Designing a helical minibinder against a Roseburia ubiquitin-like domain-containing protein

A site that mixes hydrophobic and charged side chains poses a double problem: a binder must shield the nonpolar surface from water while leaving the charges solvated or paired. The target here, a ubiquitin-like domain-containing protein from Roseburia, presented such a site across a helix, neighbouring strands and loops. All structures and binding outcomes described below were predicted by computation, and none was measured.

Target sequence, possibly a single domain of the protein: MEEKVVVEFINDMKQTHVDLEIPLEITANDLVLALNEAYGLGMDTDNIFSCYLVAENPIAFLRGNKTLKEFGIRNGSYIIYRRA

Starting minibinder, 87 residues: FSKELVEQLFIAVDDFMREMEEESKELREEGRRELLELMRESKESLYRIIRKVEREGSISNYYTFKVLFIIYKSMIRRSLREKLREQ

Co-folded model of the target and the binder:
């Protein structure tokens, strides 16, 4: 059964935020690619393993092939885009 | 948001699901059943957000739909690919 959580996506560059309901069984790379495409963030995804999002609650760098569940993402987590 | 835009969102979801259902015919019965269940749950979630776009019309809801659609398409394609490899 697919488990979903509501997180807050924060674009720190534009000072915007939105709540998203997303499944935990996706990988960090899945989320990075989807947010990048949907919001036109401008990440260079040719090198996907250098692309990340900052998580809070818990604090983590979301990248790679671990799932959001494995990172401990939960209802109320923040997913933050900052330019490096 | 116009009725035409909202209808295009429903059509996009339906076209993707139809494509995946056709490709799922290569799966054994158990794997196909599992994929179709994932597709059904994903479609329900996508329809829910499209109805919110129609009802409320905010650009934020439209982008939420875009994000979820990209995510669910990736999940469904990956599930199909993995199930094909296992058989």
């Amino acid at each position: 059964m697919e488990e979903k959580v509501v997180v807050e996506f924060i674009n720190d560059m534009k000072q915007t935020h939105v709540d998203l309901e997303i499944p935990l069984e996706i990988t960090a790379n899945d989320l990075v690619l989807a947010l990048n495409e949907a919001y036109g963030l401008g990440m260079d995804t040719d090198n996907i393993f250098s692309c990340y999002l900052v998580a809070e609650n818990p604090i983590a760098f979301l990248r790679g092939n671990k799932t959001l569940k494995e990172f401990g993402i939960r209802n109320g987590s923040y997913i933050i885009y900052r330019r490096a | 948001f116009s009725k035409e835009l909202v209808e295009q969102l429903f059509i996009a979801v339906d076209d993707f699901m139809r494509e995946m259902e056709e490709e799922s015919k290569e799966l054994r019965e158990e794997g196909r059943r599992e994929l179709l269940e994932l597709m059904r749950e994903s479609k329900e979630s996508l329809y829910r957000i499209i109805r919110k776009v129609e009802r409320e019309g905010s650009i934020s809801n439209y982008y939420t739909f875009k994000v979820l659609f990209i995510i669910y398409k990736s999940m469904i394609r990956r599930s199909l690919r993995e199930k094909l490899r296992e058989q």

Initially, the binder's third helix laid Y63, V67, I70 and I71 against the target's helix, and its R78 formed a salt bridge with target D30. The second helix ran past target E2 and K4. Each round applied one or more swaps to the current lead, the best design so far, and was judged against it.

1. L5F/S74L was predicted to improve binding and became the current lead. Position 5, in the first helix, had no stable target contact in either form, and L74, like the serine, only grazed target D30. Binder K66 gained packing and a backbone hydrogen bond with target A38. Leucine may have stabilized the third helix, but neither swap could be credited alone.

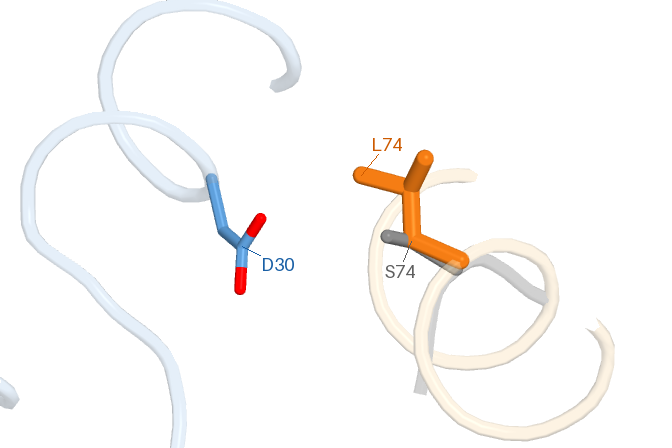
S74L beside target D30, with the old side chain in gray, the new one in orange and target residues in blue. Here and below, any dashes link polar atoms that lie close in one sampled model; the text goes by what most predictions agree on, which may be fewer bonds.

2. T64A improved predicted binding and was carried forward. Threonine had rested against target L20, whereas alanine lay in light contact with target V18, D19, L20 and Y39. A smaller residue that favors helices plausibly let the third helix settle without burying a hydroxyl group.

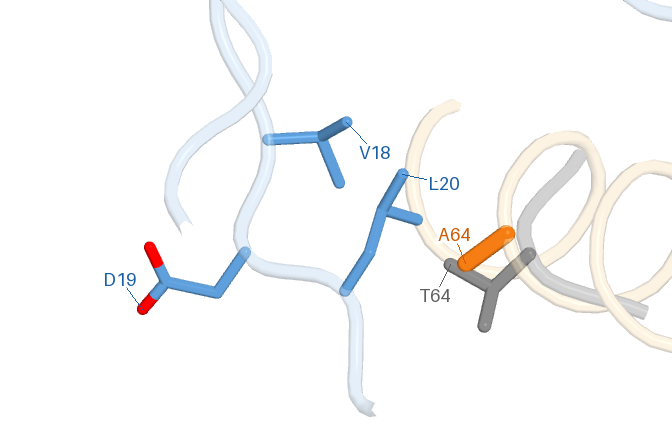
T64A with target V18, D19 and L20.

3. R48K/Y63K was predicted to impair binding and was dropped. Lysine at 48 preserved the salt bridge to target E21. At 63 it still met target Y39 but no longer A38, which also lost its hydrogen bond from binder K66 and its contact with binder I70. Removal of the aromatic ring was a plausible cause, although not isolated.

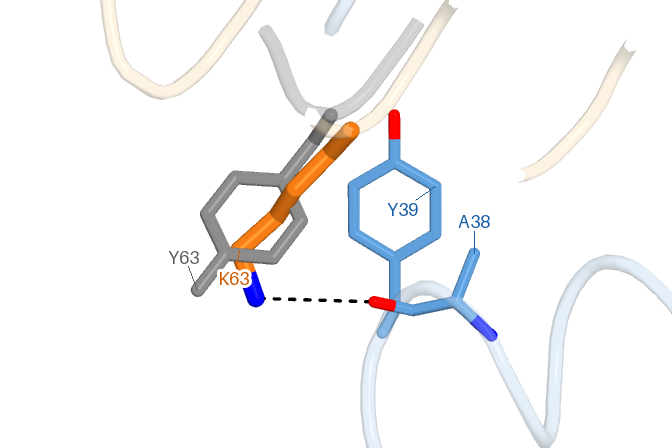
Y63K with target A38 and Y39.

4. With S42Y/S60E/I70L, predicted binding was severely impaired, and the lead stood. Binder Y42 newly reached target E2, E60 pressed more fully on target V18, and L70 retained isoleucine's contacts with target A34, E37 and A38. These contacts did not explain the loss.

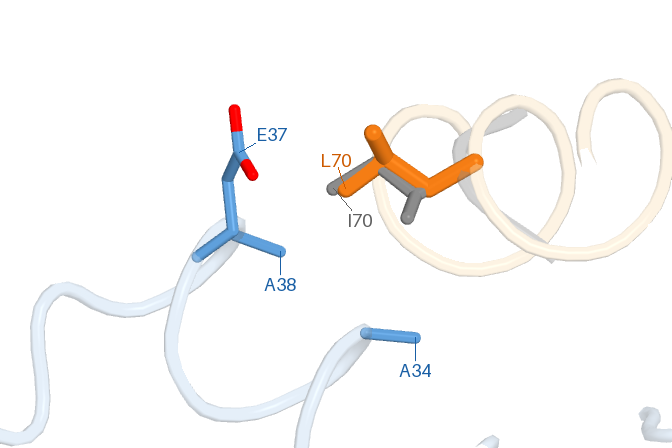
I70L with target A34, E37 and A38.

5. V67A/I71M/R81E was predicted to improve binding and became the current lead. Isoleucine at 71 had touched target P23, I26 and A34; methionine gave up P23 and added I22, L31 and L35. Alanine at 67 only brushed target L35, A38 and Y39, where valine had packed, and position 81 stayed out of contact. Flexible, unbranched methionine may have reached further into the hydrophobic patch as alanine made room, but the contributions were not separated.

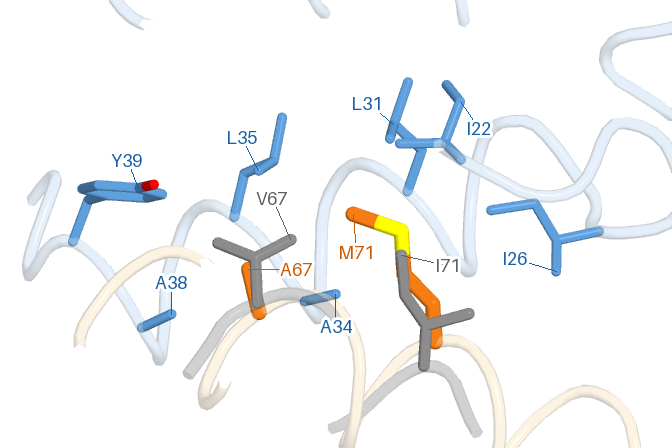
I71M and V67A with target I22, I26, L31, A34, L35, A38 and Y39.

6. L74F/M75T greatly impaired predicted binding and was discarded. Binder L74 had lain against target D30, and M75 against target P23 and I26. The binder now sat differently, with F74 on target V6, D19, L20 and E21, and T75 scarcely reaching target L20. Either the lost methionine packing or the added ring could have favored this rearrangement.

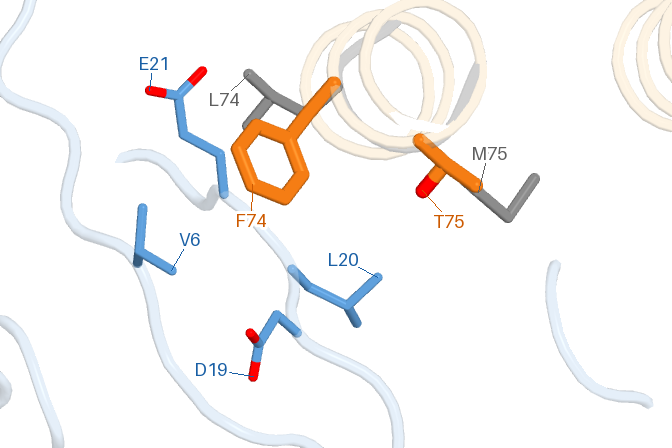
L74F and M75T with target V6, D19, L20 and E21, the old binder superimposed on the new pose.

7. S60E alone left predicted binding essentially unchanged and was not kept. Serine had skimmed target V18, and glutamate found no lasting partner. This suggested that the loss in round 4 involved S42Y or I70L, although the lead had changed since then.

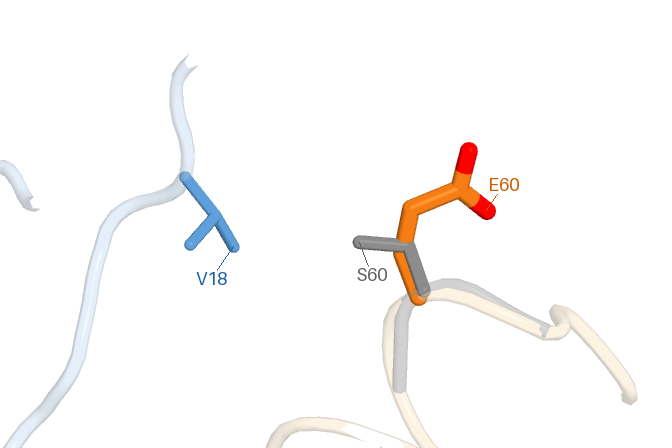
S60E near target V18.

8. E41A made no appreciable difference to predicted binding, so the lead was retained. Alanine removed both a hydrogen bond to the backbone of target E2 and a repulsion from its side chain, effects that may have cancelled.

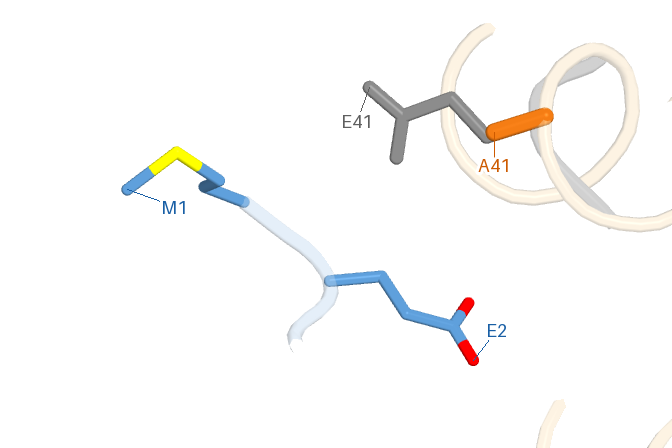
E41A with target M1 and E2.

9. M71S/Y72W/R78E was predicted to impair binding sharply and was rejected. Binder M71 had occupied the hydrophobic patch, Y72 had contacted target E2 and P23, and R78 had paired with target D30. The variant moved to another surface, at target A60, F61 and R63. Losing nonpolar bulk and facing D30 with a like charge probably both disfavored the original site.

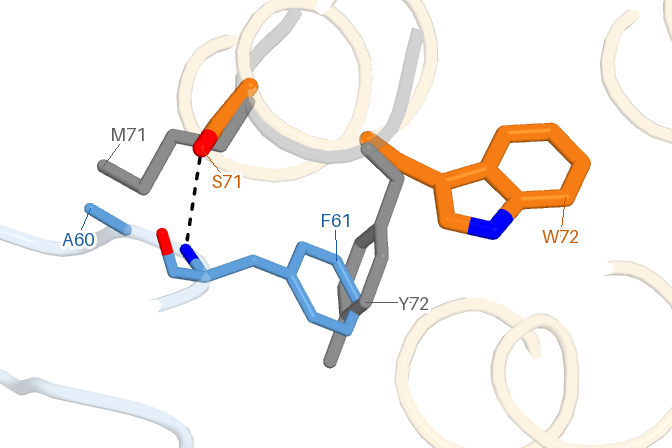
M71S and Y72W with target A60 and F61, the old binder superimposed on the new pose.

10. L38V was predicted to be neutral for binding and was not adopted. Both side chains made only glancing contact with target E2, consistent with a peripheral role for this second-helix position.

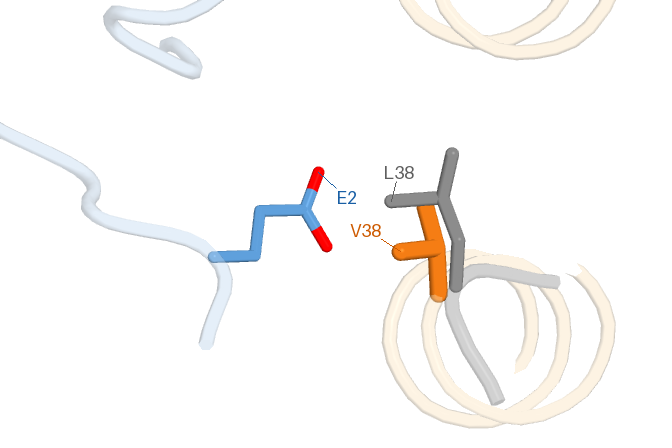
L38V near target E2.

11. After R48Y, predicted binding was about the same, and the lead stayed. Arginine had bridged to target E21 while lying near the positive charge of target K4; tyrosine engaged neither. The salt bridge therefore seemed to offer little net benefit.

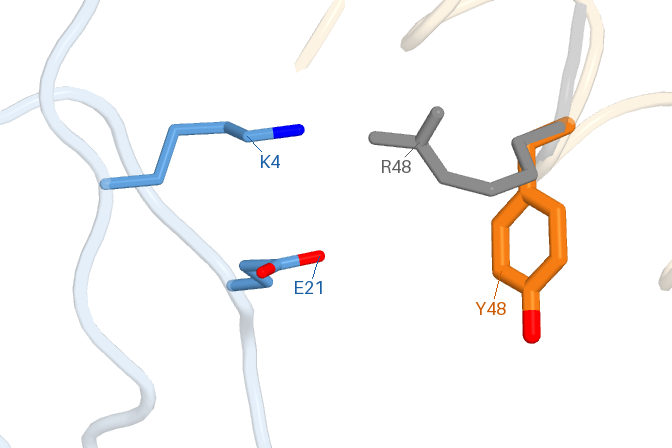
R48Y with target K4 and E21.

12. Y63N/M71I/L74S strongly impaired predicted binding and was set aside. Isoleucine at 71 regained target P23 but lost I22, L31 and L35, while serine at 74 loosened the contact with target D30. Binder N63 touched target A38 as well as Y39, and binder A64 and K66 gained hydrogen bonds. These additions apparently could not replace the lost nonpolar packing.

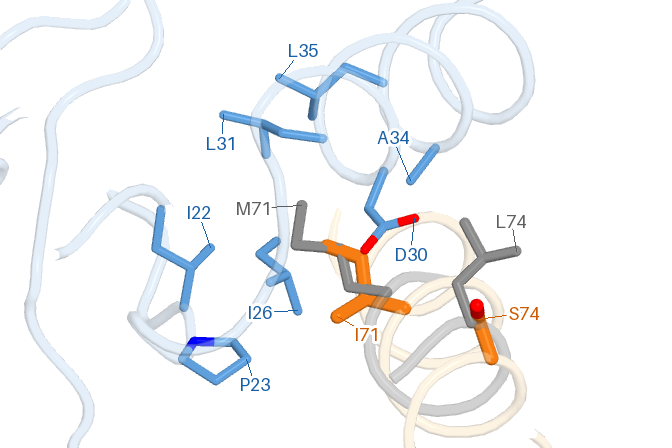
M71I and L74S with target I22, P23, I26, D30, L31, A34 and L35.

13. A64G/L68I/M71D was predicted to impair binding severely and was discarded. The variant could not be placed reliably, so its contacts were unknown. In the lead, binder L68 and M71 both met target I22. Burying aspartate in that nonpolar region would be costly, and glycine may also have weakened the helix.

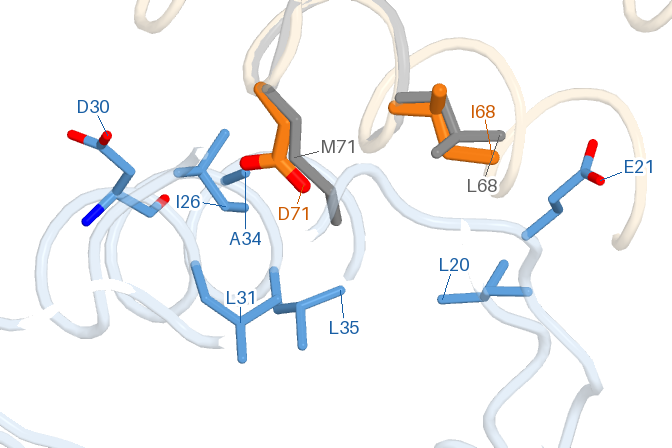
M71D and L68I overlaid on the earlier pose, with target L20, E21, I26, D30, L31, A34 and L35.

14. E41F/A64L impaired predicted binding and was not carried forward. Phenylalanine exchanged a hydrogen bond for packing against target M1, E2 and K4, and leucine bore on target L20, which alanine had only grazed. Crowding at 64 would agree with round 2, although an effect of phenylalanine could not be excluded.

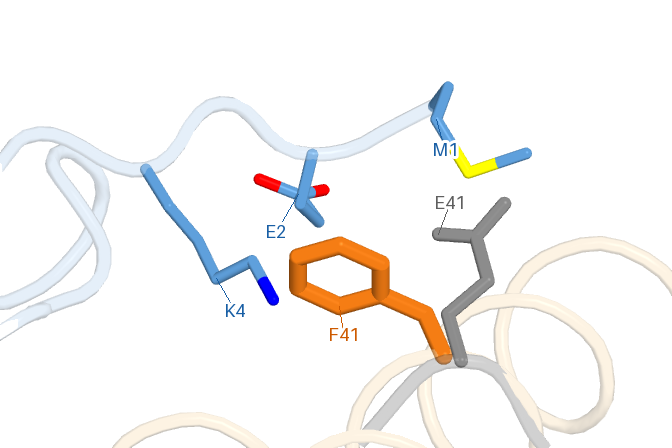
E41F with target M1, E2 and K4.

15. S60E/A67S was predicted to impair binding, leaving the lead in place. Binder E60 lay against target V18, while S67 kept alanine's light contacts with target A34, L35, A38 and Y39 and added L20. Because S60E alone had been neutral in this lead, serine was the likelier cause, perhaps through shedding water from its hydroxyl in nonpolar surroundings.

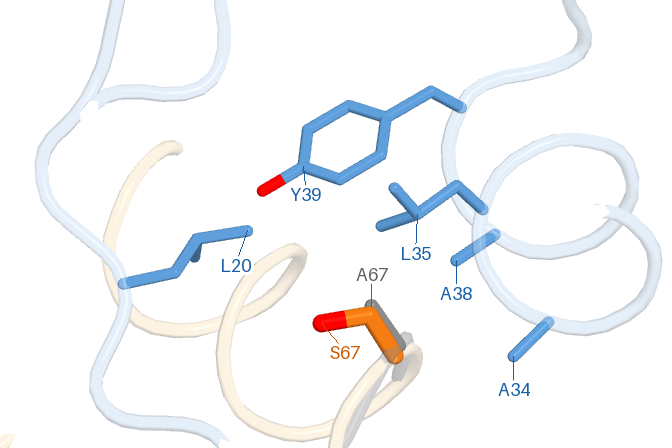
A67S with target L20, A34, L35, A38 and Y39.

16. For A67R/Y72D, a large impairment of binding was predicted, and the variant was dropped. No dependable binding arrangement emerged. Arginine probably did not fit where alanine had faced the target's helix, while aspartate would have replaced tyrosine's packing and hydrogen bond with a negative charge near target E2.

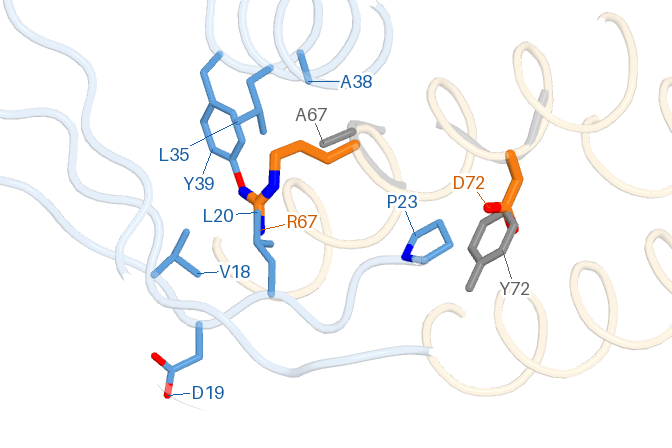
A67R and Y72D overlaid on the earlier pose, with target V18, D19, L20, P23, L35, A38 and Y39.

The best design overall was the lead from round 5, carrying L5F/T64A/V67A/I71M/S74L/R81E. It was predicted to bind far better than the starting design, and its interface was modelled with confidence.

Final sequence: FSKEFVEQLFIAVDDFMREMEEESKELREEGRRELLELMRESKESLYRIIRKVEREGSISNYYAFKALFIMYKLMIRRSLEEKLREQ

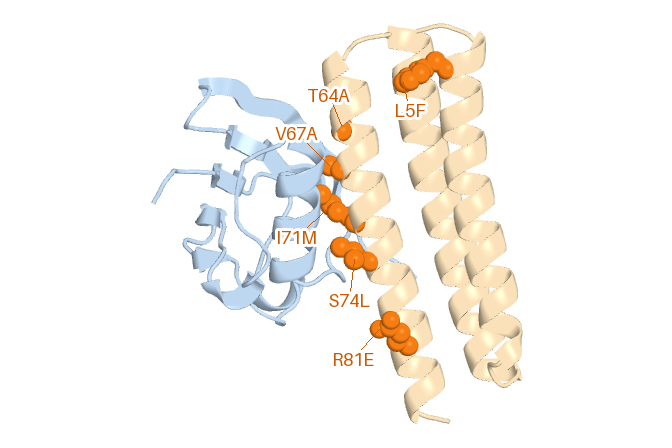
The final complex, with the target in pale blue, the binder in pale orange and side chains that differ from the start as orange spheres.

Against this target, the predictions favored an interface carried by the binder's third helix. At its center was a long, flexible, nonpolar side chain, M71, reaching target I22, I26, L31, A34 and L35, accompanied by small alanines at binder positions 64 and 67. Around these, the binder's aromatic Y63 and Y72 and nonpolar L68, I70, L74 and M75 supplied further packing, while R78 offered a positive partner for target D30. Among the gains, only T64A was isolated; the other preferences were inferred from combined swaps.

Binder positions 38, 41, 48 and 60 tolerated the single swaps tried. The predictions disfavored designs with polar or charged residues at 67 or 71, added bulk at 64, loss of the rings at 63 or 72, a shortened side chain at 75, or an acid opposite target D30. Extra contacts at the rim did not by themselves signal better predicted binding, which appeared to depend more on a close, uncrowded fit over the hydrophobic patch.